The starting design is a 67-residue minibinder that lays two helices against a C-type lectin domain-containing protein from the fish group Percomorphaceae. All structures and binding outcomes described here come from computer prediction, not from measurement.

Target sequence: MTSVFPFALLLCLSSGLLTAYGAPCCPPGWTQFGSRCFAFYIQAKTWSDAELFCQSAGGNLASIHSDKEHGFIKNYIFQMTGAQTTAWIGGTDAVKVFTWFWSDGSKFDYASWNAGEPNNAGGNEFCLTMNWGGANWNDLACAEQVSFVCSMNLCV

Starting design: NERIRQIEQQITQVQQAHEALNQRIGELKRRGLMTAAARAEARRKERELLMQFLELKRQLAEAQAAQ

Structure prediction before any mutation:
């Protein structure tokens, strides 16, 4: 790995050139918001298969860190599907119930739970959906198969 | 034209059906009636509506390109 600091000062101008002069951008099919890229995938998968798919694309199941990011993703899903369609995001509390982690390792510093959630219904709801019932966040059994959102960080 | 208006009307109907599905999901949750069977049916219906929406969007693009 070459020294990143001089290239980081140019902030992707020269590193973006070694890949794509004119600015590094999100991969095809991904949409930028701030310093992050998001992609919605309609194909239903379990949470773990969705996470593996996002990793194969260079990201993780999406983490969400503000109302602005949450609103962007909700609108993005609406544009893609015409509705607030249920989607996996990267939250899980499988290691310790009600202690939530993002699969991408970022701090779990924002939440938008539906009323009464998370409730661990049936004792096996350890994975996080957004837009459940057209609303906000719900814990759901990780084996359920639903559409999902990936995210990754831009090199900014 | 008339074909474009018909497709747009069908898109609106699918969106309304999805909203009705979401309202029903919320009602079942609030009443404690979201059984495993009800959840599976809701997901199946959501996927049906999603597929209908995507097909109508394809048809709309085709009709617009033919103008």
């Amino acid at each position: 790995m070459t020294s990143v600091f001089p290239f980081a000062l140019l902030l992707c101008l020269s590193s973006g050139l070694l890949t794509a002069y004119g600015a590094p951008c999100c991969p095809p099919g991904w949409t930028q918001f701030g310093s992050r890229c998001f992609a919605f995938y309609i194909q239903a998968k379990t949470w773990s298969d969705a996470e593996l798919f996002c990793q194969s694309a260079g990201g993780n199941l999406a983490s969400i860190h503000s109302d602005k990011e949450h609103g962007f993703i909700k609108n993005y899903i609406f544009q893609m599907t015409g509705a607030q369609t249920t989607a996996w995001i990267g939250g899980t509390d499988a290691v310790k119930v009600f202690t939530w982690f993002w699969s991408d390792g970022s701090k779990f510093d924002y939440a938008s739970w539906n009323a009464g959630e998370p409730n661990n219904a049936g004792g096996n709801e350890f994975c996080l959906t957004m837009n459940w019932g057209g609303a906000n966040w719900n814990d759901l059994a990780c084996a359920e198969q639903v559409s999902f959102v990936c995210s990754m960080n831009l090199c900014v | 034209n008339e074909r474009i208006r018909q497709i747009e009307q069908q898109i609106t109907q699918v969106q309304q059906a999805h909203e009705a599905l979401n309202q029903r999901i919320g009602e079942l949750k609030r009443r404690g009636l979201m059984t495993a069977a009800a959840r599976a049916e809701a997901r199946r219906k959501e996927r049906e509506l999603l597929m209908q929406f995507l097909e109508l969007k394809r048809q709309l693009a085709e009709a617009q390109a033919a103008q």

On the binder's first helix, Gln15, His18, Asn22 and Ile25 follow the target's loops at Gly82–Thr85 and Trp132–Gly134, while Lys29 forms a salt bridge with target Glu117. On the second helix, Arg39 rests on target Trp132, Arg43 pairs with target Glu144, and Glu46 and Arg47 hydrogen-bond to target Thr86 and Ile42, respectively. Binder Leu50, Phe53 and Leu54 cover the target's Ile42, Thr81 and Gly82. This design is the initial running best, and every substitution is made in the binder.

In trial 1, R43K+L50F is predicted to be about as effective a binder as the running best. Lys43 keeps the salt bridge to target Glu144, and Phe50 covers target Ile42 and Thr81 as leucine does. The pose shifts and binder Glu46 loses a hydrogen bond, but preserved charge and hydrophobicity probably make the pair tolerable. Neither substitution is kept.

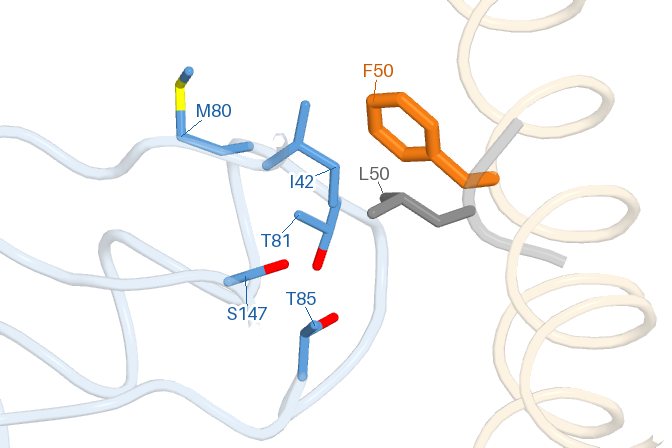
L50F beside target Ile42, Thr81 and Thr85, with the old side chain in gray, the new one in orange and target residues in blue. Here and below, any dashes link polar atoms that lie close in one sampled model; the text follows the consensus of the predictions, so the two can differ.

In the R39V+F53A variant of trial 2, predicted recognition of the target is far poorer, and no reliable pose emerges. Both side chains shrink, plausibly giving up Arg39's contact with target Trp132 and Phe53's cover of target Thr81 and Gly82. Either loss could be responsible.

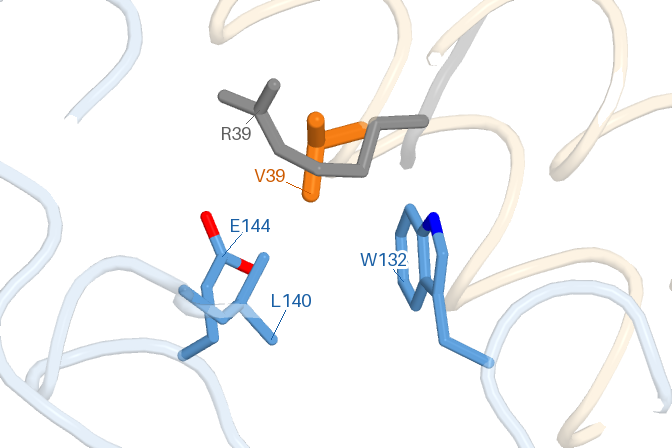
R39V near target Trp132, Leu140 and Glu144.

Versus the running best, R47Q in trial 3 is expected to bind about equally well. Arginine bonds to the backbone of target Ile42 and lies against Ala44, whereas glutamine bonds to target Ser147. One polar contact seems to stand in for another, and the design stays unchanged.

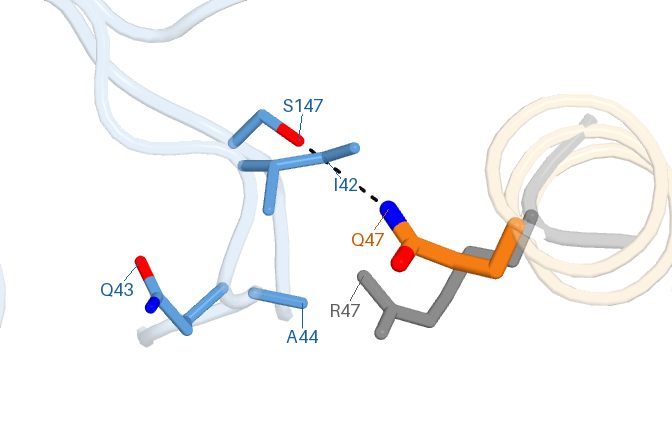
R47Q among target Ile42, Gln43, Ala44 and Ser147.

Trial 4 makes E46Y+L54V, a far weaker binder in prediction, with no dependable placement on the target. Tyrosine may be too bulky to reproduce Glu46's hydrogen bonds to the backbone and side chain of target Thr86. Valine may also fall short of target Ile42, which Leu54 reaches.

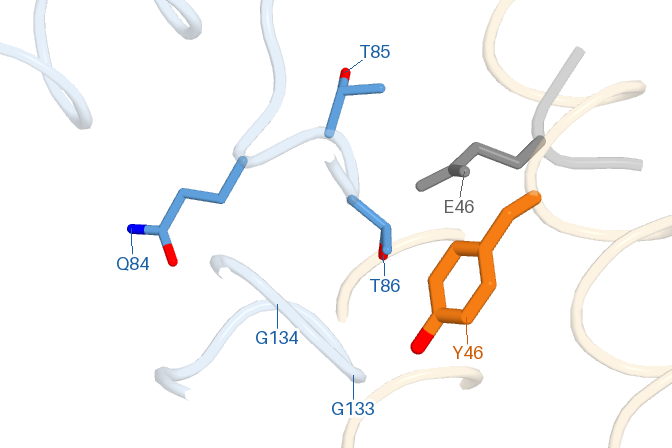
E46Y near target Gln84, Thr85 and Thr86.

With N22Q in trial 5, modelled recognition is poorer and the pose becomes uncertain. Asn22 fits against target Gly133 and Gly134 and bonds to the latter's backbone. Glutamine offers the same amide one carbon farther out, so length appears to matter against this glycine loop.

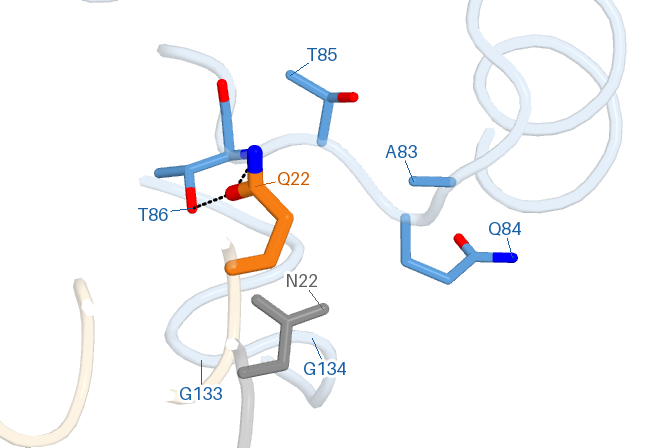
N22Q near target Thr85, Gly133 and Gly134.

Against the running best, M34Y+E46L in trial 6 is predicted to bind far worse, without a settled pose. Met34, in the binder's connecting loop, only grazes target Trp132, while Glu46 makes hydrogen bonds to target Thr86 that a leucine side chain cannot. That loss is the likelier cause, though Tyr34 may contribute.

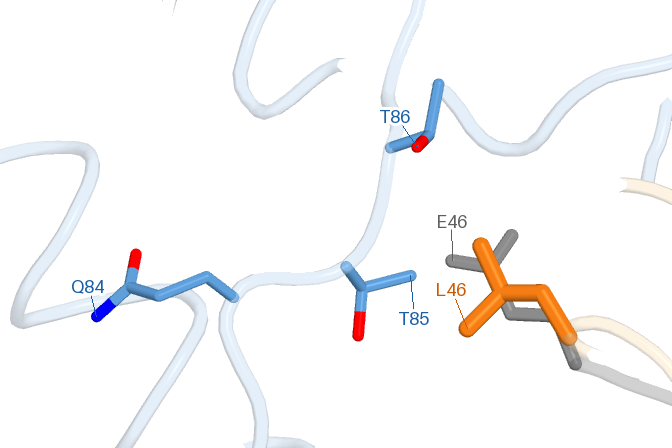
E46L beside target Gln84, Thr85 and Thr86.

In trial 7, R39E is computed to be a far weaker binder, and its position on the target is unresolved. The substitution replaces the arginine lying on target Trp132 with a shorter, negative side chain. Repulsion from nearby target Glu144 is a plausible explanation.

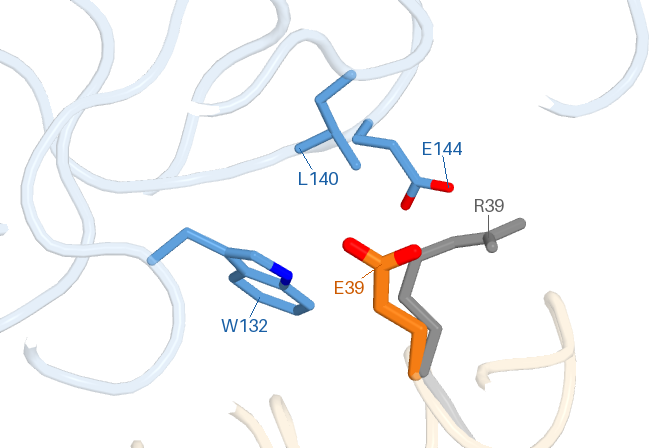
R39E laid onto the earlier design's pose, near target Trp132, Leu140 and Glu144.

In the H18Q+E19K variant of trial 8, predicted recognition is better. His18 lies against target Ala83 and Thr85; Gln18 keeps the Ala83 contact and adds a hydrogen bond to the backbone of target Thr81. Position 19 has no lasting target contact before or after. The new bond is an appealing explanation, but the change in charge could also help. Both substitutions enter the running best.

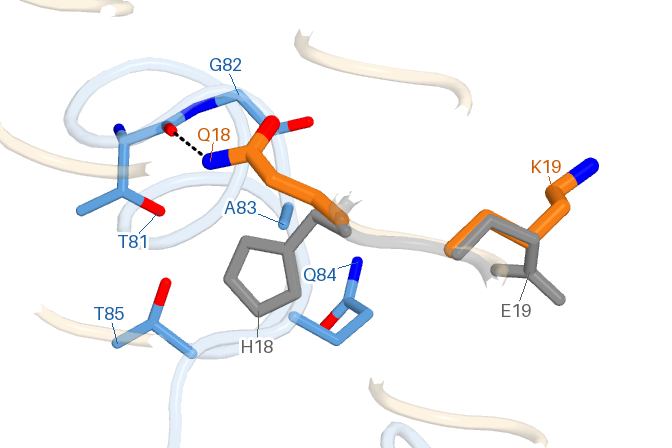
H18Q+E19K beside the target stretch from Thr81 to Thr85.

Compared with this new running best, A42Y in trial 9 is predicted to bind better. Alanine on the second helix makes no steady contact, whereas tyrosine reaches the backbone of target Gly133 and forms a hydrogen bond. Binder Met34 now settles on target Trp132 as Arg39 leaves it. Spanning an unused gap with a polar-tipped ring probably accounts for the gain, and Tyr42 is carried forward.

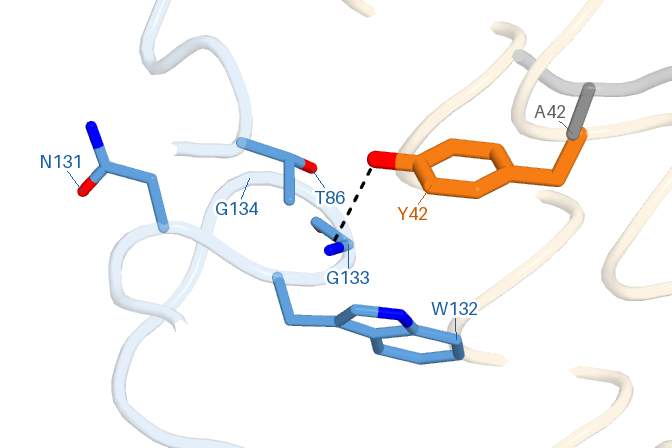
A42Y near target Thr86, Trp132 and Gly133.

Trial 10 makes R43Q+F53L, which is expected to be a far weaker binder and yields no trustworthy pose. Neutral glutamine cannot keep Arg43's salt bridge to target Glu144, and leucine lacks the flat ring that Phe53 lays over target Thr81 and Gly82. The two effects cannot be separated.

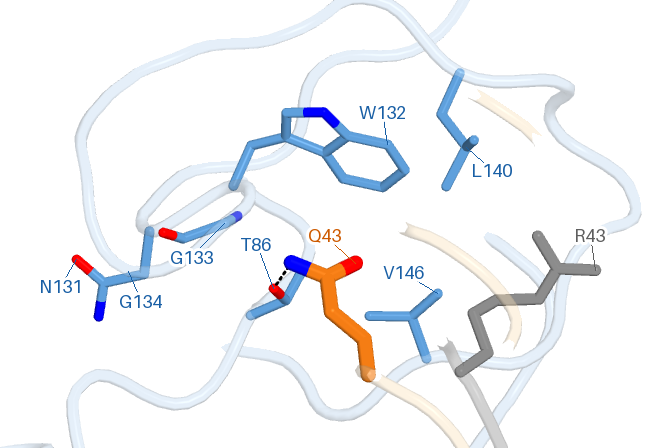
R43Q near target Trp132, Leu140 and Val146.

With L54R in trial 11, computed recognition is far poorer. Leucine sits firmly against target Ile42, but arginine hardly meets it. Binder Tyr42 and Glu46 also lose their hydrogen bonds to target Gly133 and Thr86, despite new contacts along the first helix. A charged group seems ill suited to this hydrophobic spot, with consequences across the interface.

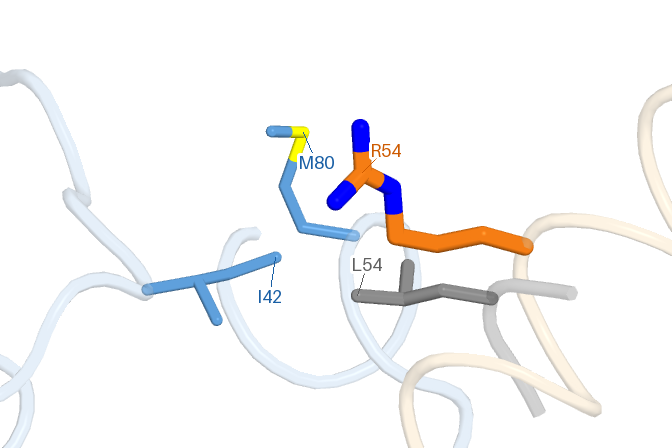
L54R beside target Ile42 and Met80.

Versus the running best, Q18I+E46R in trial 12 is predicted to bind far worse, and no convincing complex forms. Isoleucine cannot make Gln18's bond to target Thr81, and arginine puts a hydrogen-bond donor where Glu46 accepts bonds from target Thr86. Every replacement of Glu46 so far has fared badly, though always alongside another substitution.

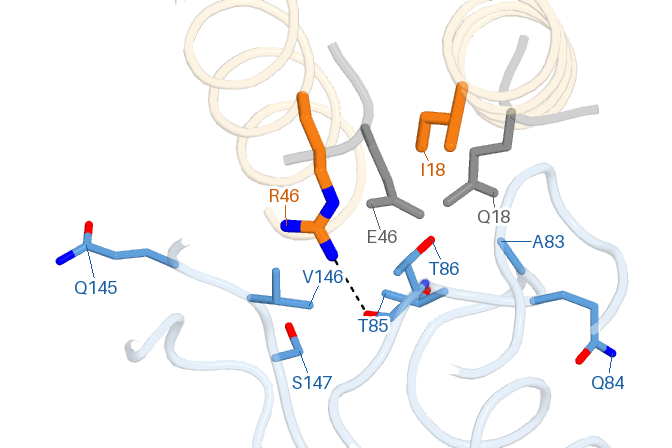
E46R+Q18I near target Ala83, Thr85, Thr86 and Gln145.

In trial 13, M34F+R43A is modelled as a far weaker binder with no clear pose. A rigid ring replaces the flexible methionine on target Trp132, and alanine removes the salt bridge to target Glu144. Together with the lysine and glutamine variants, this suggests that position 43 needs positive charge, although no trial tests that alone.

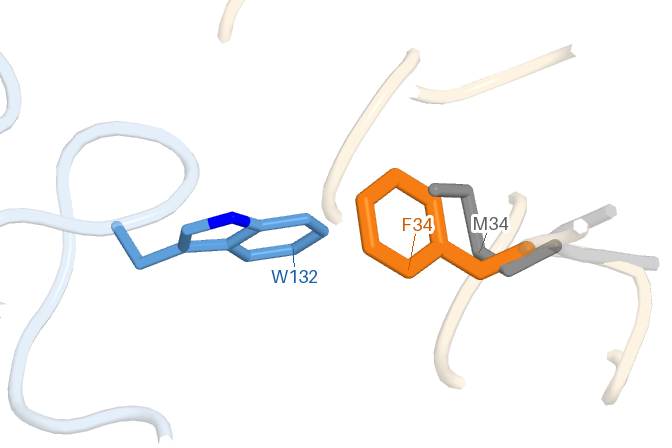
M34F laid onto the earlier design's pose, beside target Trp132.

In the Q18K+I25K variant of trial 14, predicted recognition is far poorer. Lys18 rests on target Gly82 and Ala83 but lacks the bond to Thr81. Lys25 touches target Trp132, as isoleucine does, and adds a bond to target Thr86. The pose shifts, and binder Gln15, Tyr42 and Glu46 all lose bonds to the target backbone, which the new polar contacts apparently cannot offset.

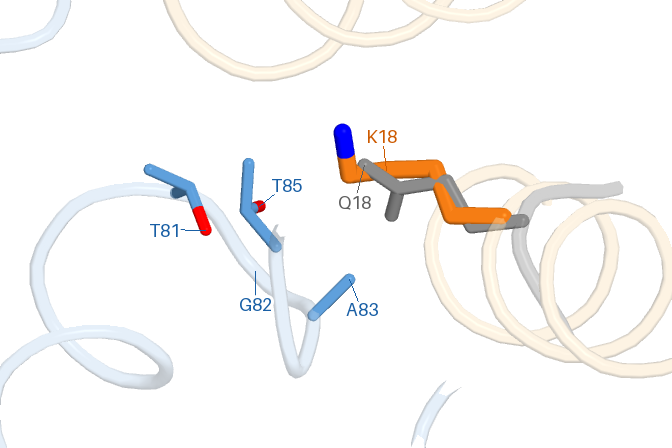
Q18K beside target Thr81, Gly82, Ala83 and Thr85.

Relative to the running best, K29M+L50V in trial 15 is expected to bind better. Methionine gives up Lys29's salt bridge to target Glu117 and hydrogen bond to Asn138, and only brushes the target. Val50 keeps leucine's contacts with target Ile42 and Thr81 and adds Thr85. Binder Tyr42 gains a bond to target Thr86, and both it and Arg39 come to rest on target Trp132. The smaller valine may let the helix seat more snugly, but neither substitution is isolated. Both are kept.

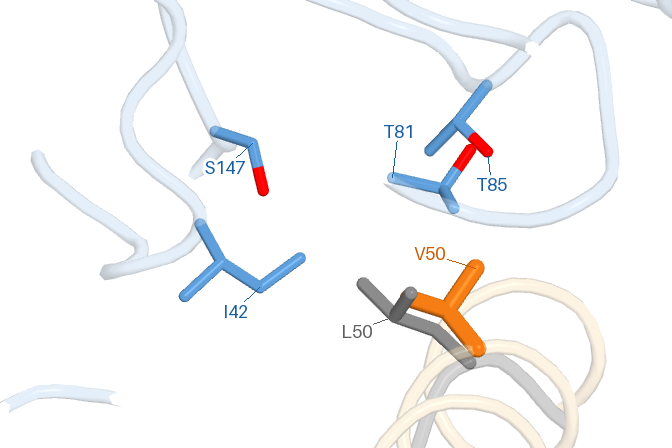
L50V among target Ile42, Thr81, Thr85 and Ser147.

Trial 16 makes Q18H+M34L, a weaker binder in prediction, and is not retained. The restored histidine touches target Ala83 without bonding to Thr81, while Leu34 keeps methionine's contact with target Trp132. Binder Tyr42 also loses its bond to target Thr86. This supports a role for Gln18, although Leu34 may share responsibility.

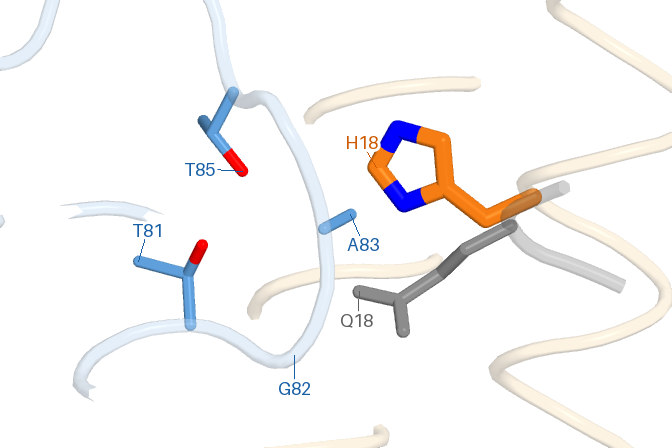
Q18H beside target Thr81, Gly82, Ala83 and Thr85.

The best design overall comes from trial 15 and carries H18Q+E19K+K29M+A42Y+L50V. It is predicted to bind far better than the starting design, with a confidently modelled interface.

Final design: NERIRQIEQQITQVQQAQKALNQRIGELMRRGLMTAAARAEYRRKERELVMQFLELKRQLAEAQAAQ

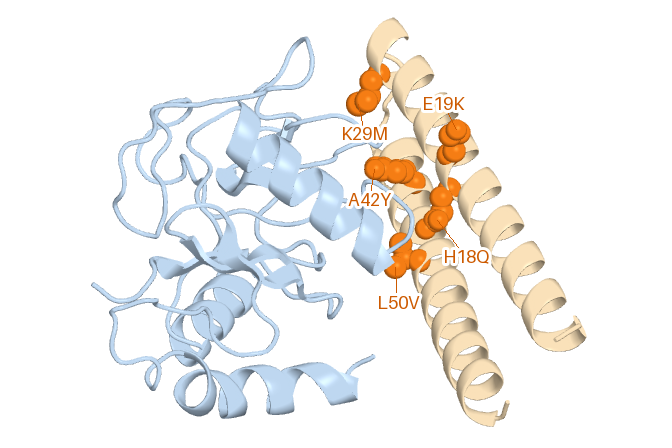
The whole final complex, with the target in pale blue, the binder in pale orange and side chains that differ from the start as orange spheres.

For this target, the predictions favor hydrogen bonds to exposed loop backbone, flanked by nonpolar packing. On the binder's first helix, that means glutamines at 15 and 18 for target Gly82 and Thr81, and a short asparagine at 22 for target Gly134. On the second, they favor tyrosine at 42 between target Thr86 and Gly133, glutamate at 46 for Thr86, and a positive residue at 43 for Glu144. Binder Met34 and Arg39 cover target Trp132, while Val50, Phe53 and Leu54 supply the hydrophobic face over target Ile42, Thr81 and Gly82. Position 47 accepts glutamine, and the salt bridge from position 29 appears dispensable.

The clearest things to avoid are a longer amide at 22, negative charge at 39 and arginine at 54. Paired substitutions also argue, less directly, against replacing Gln18 or Glu46, neutralizing position 43 or shrinking Phe53.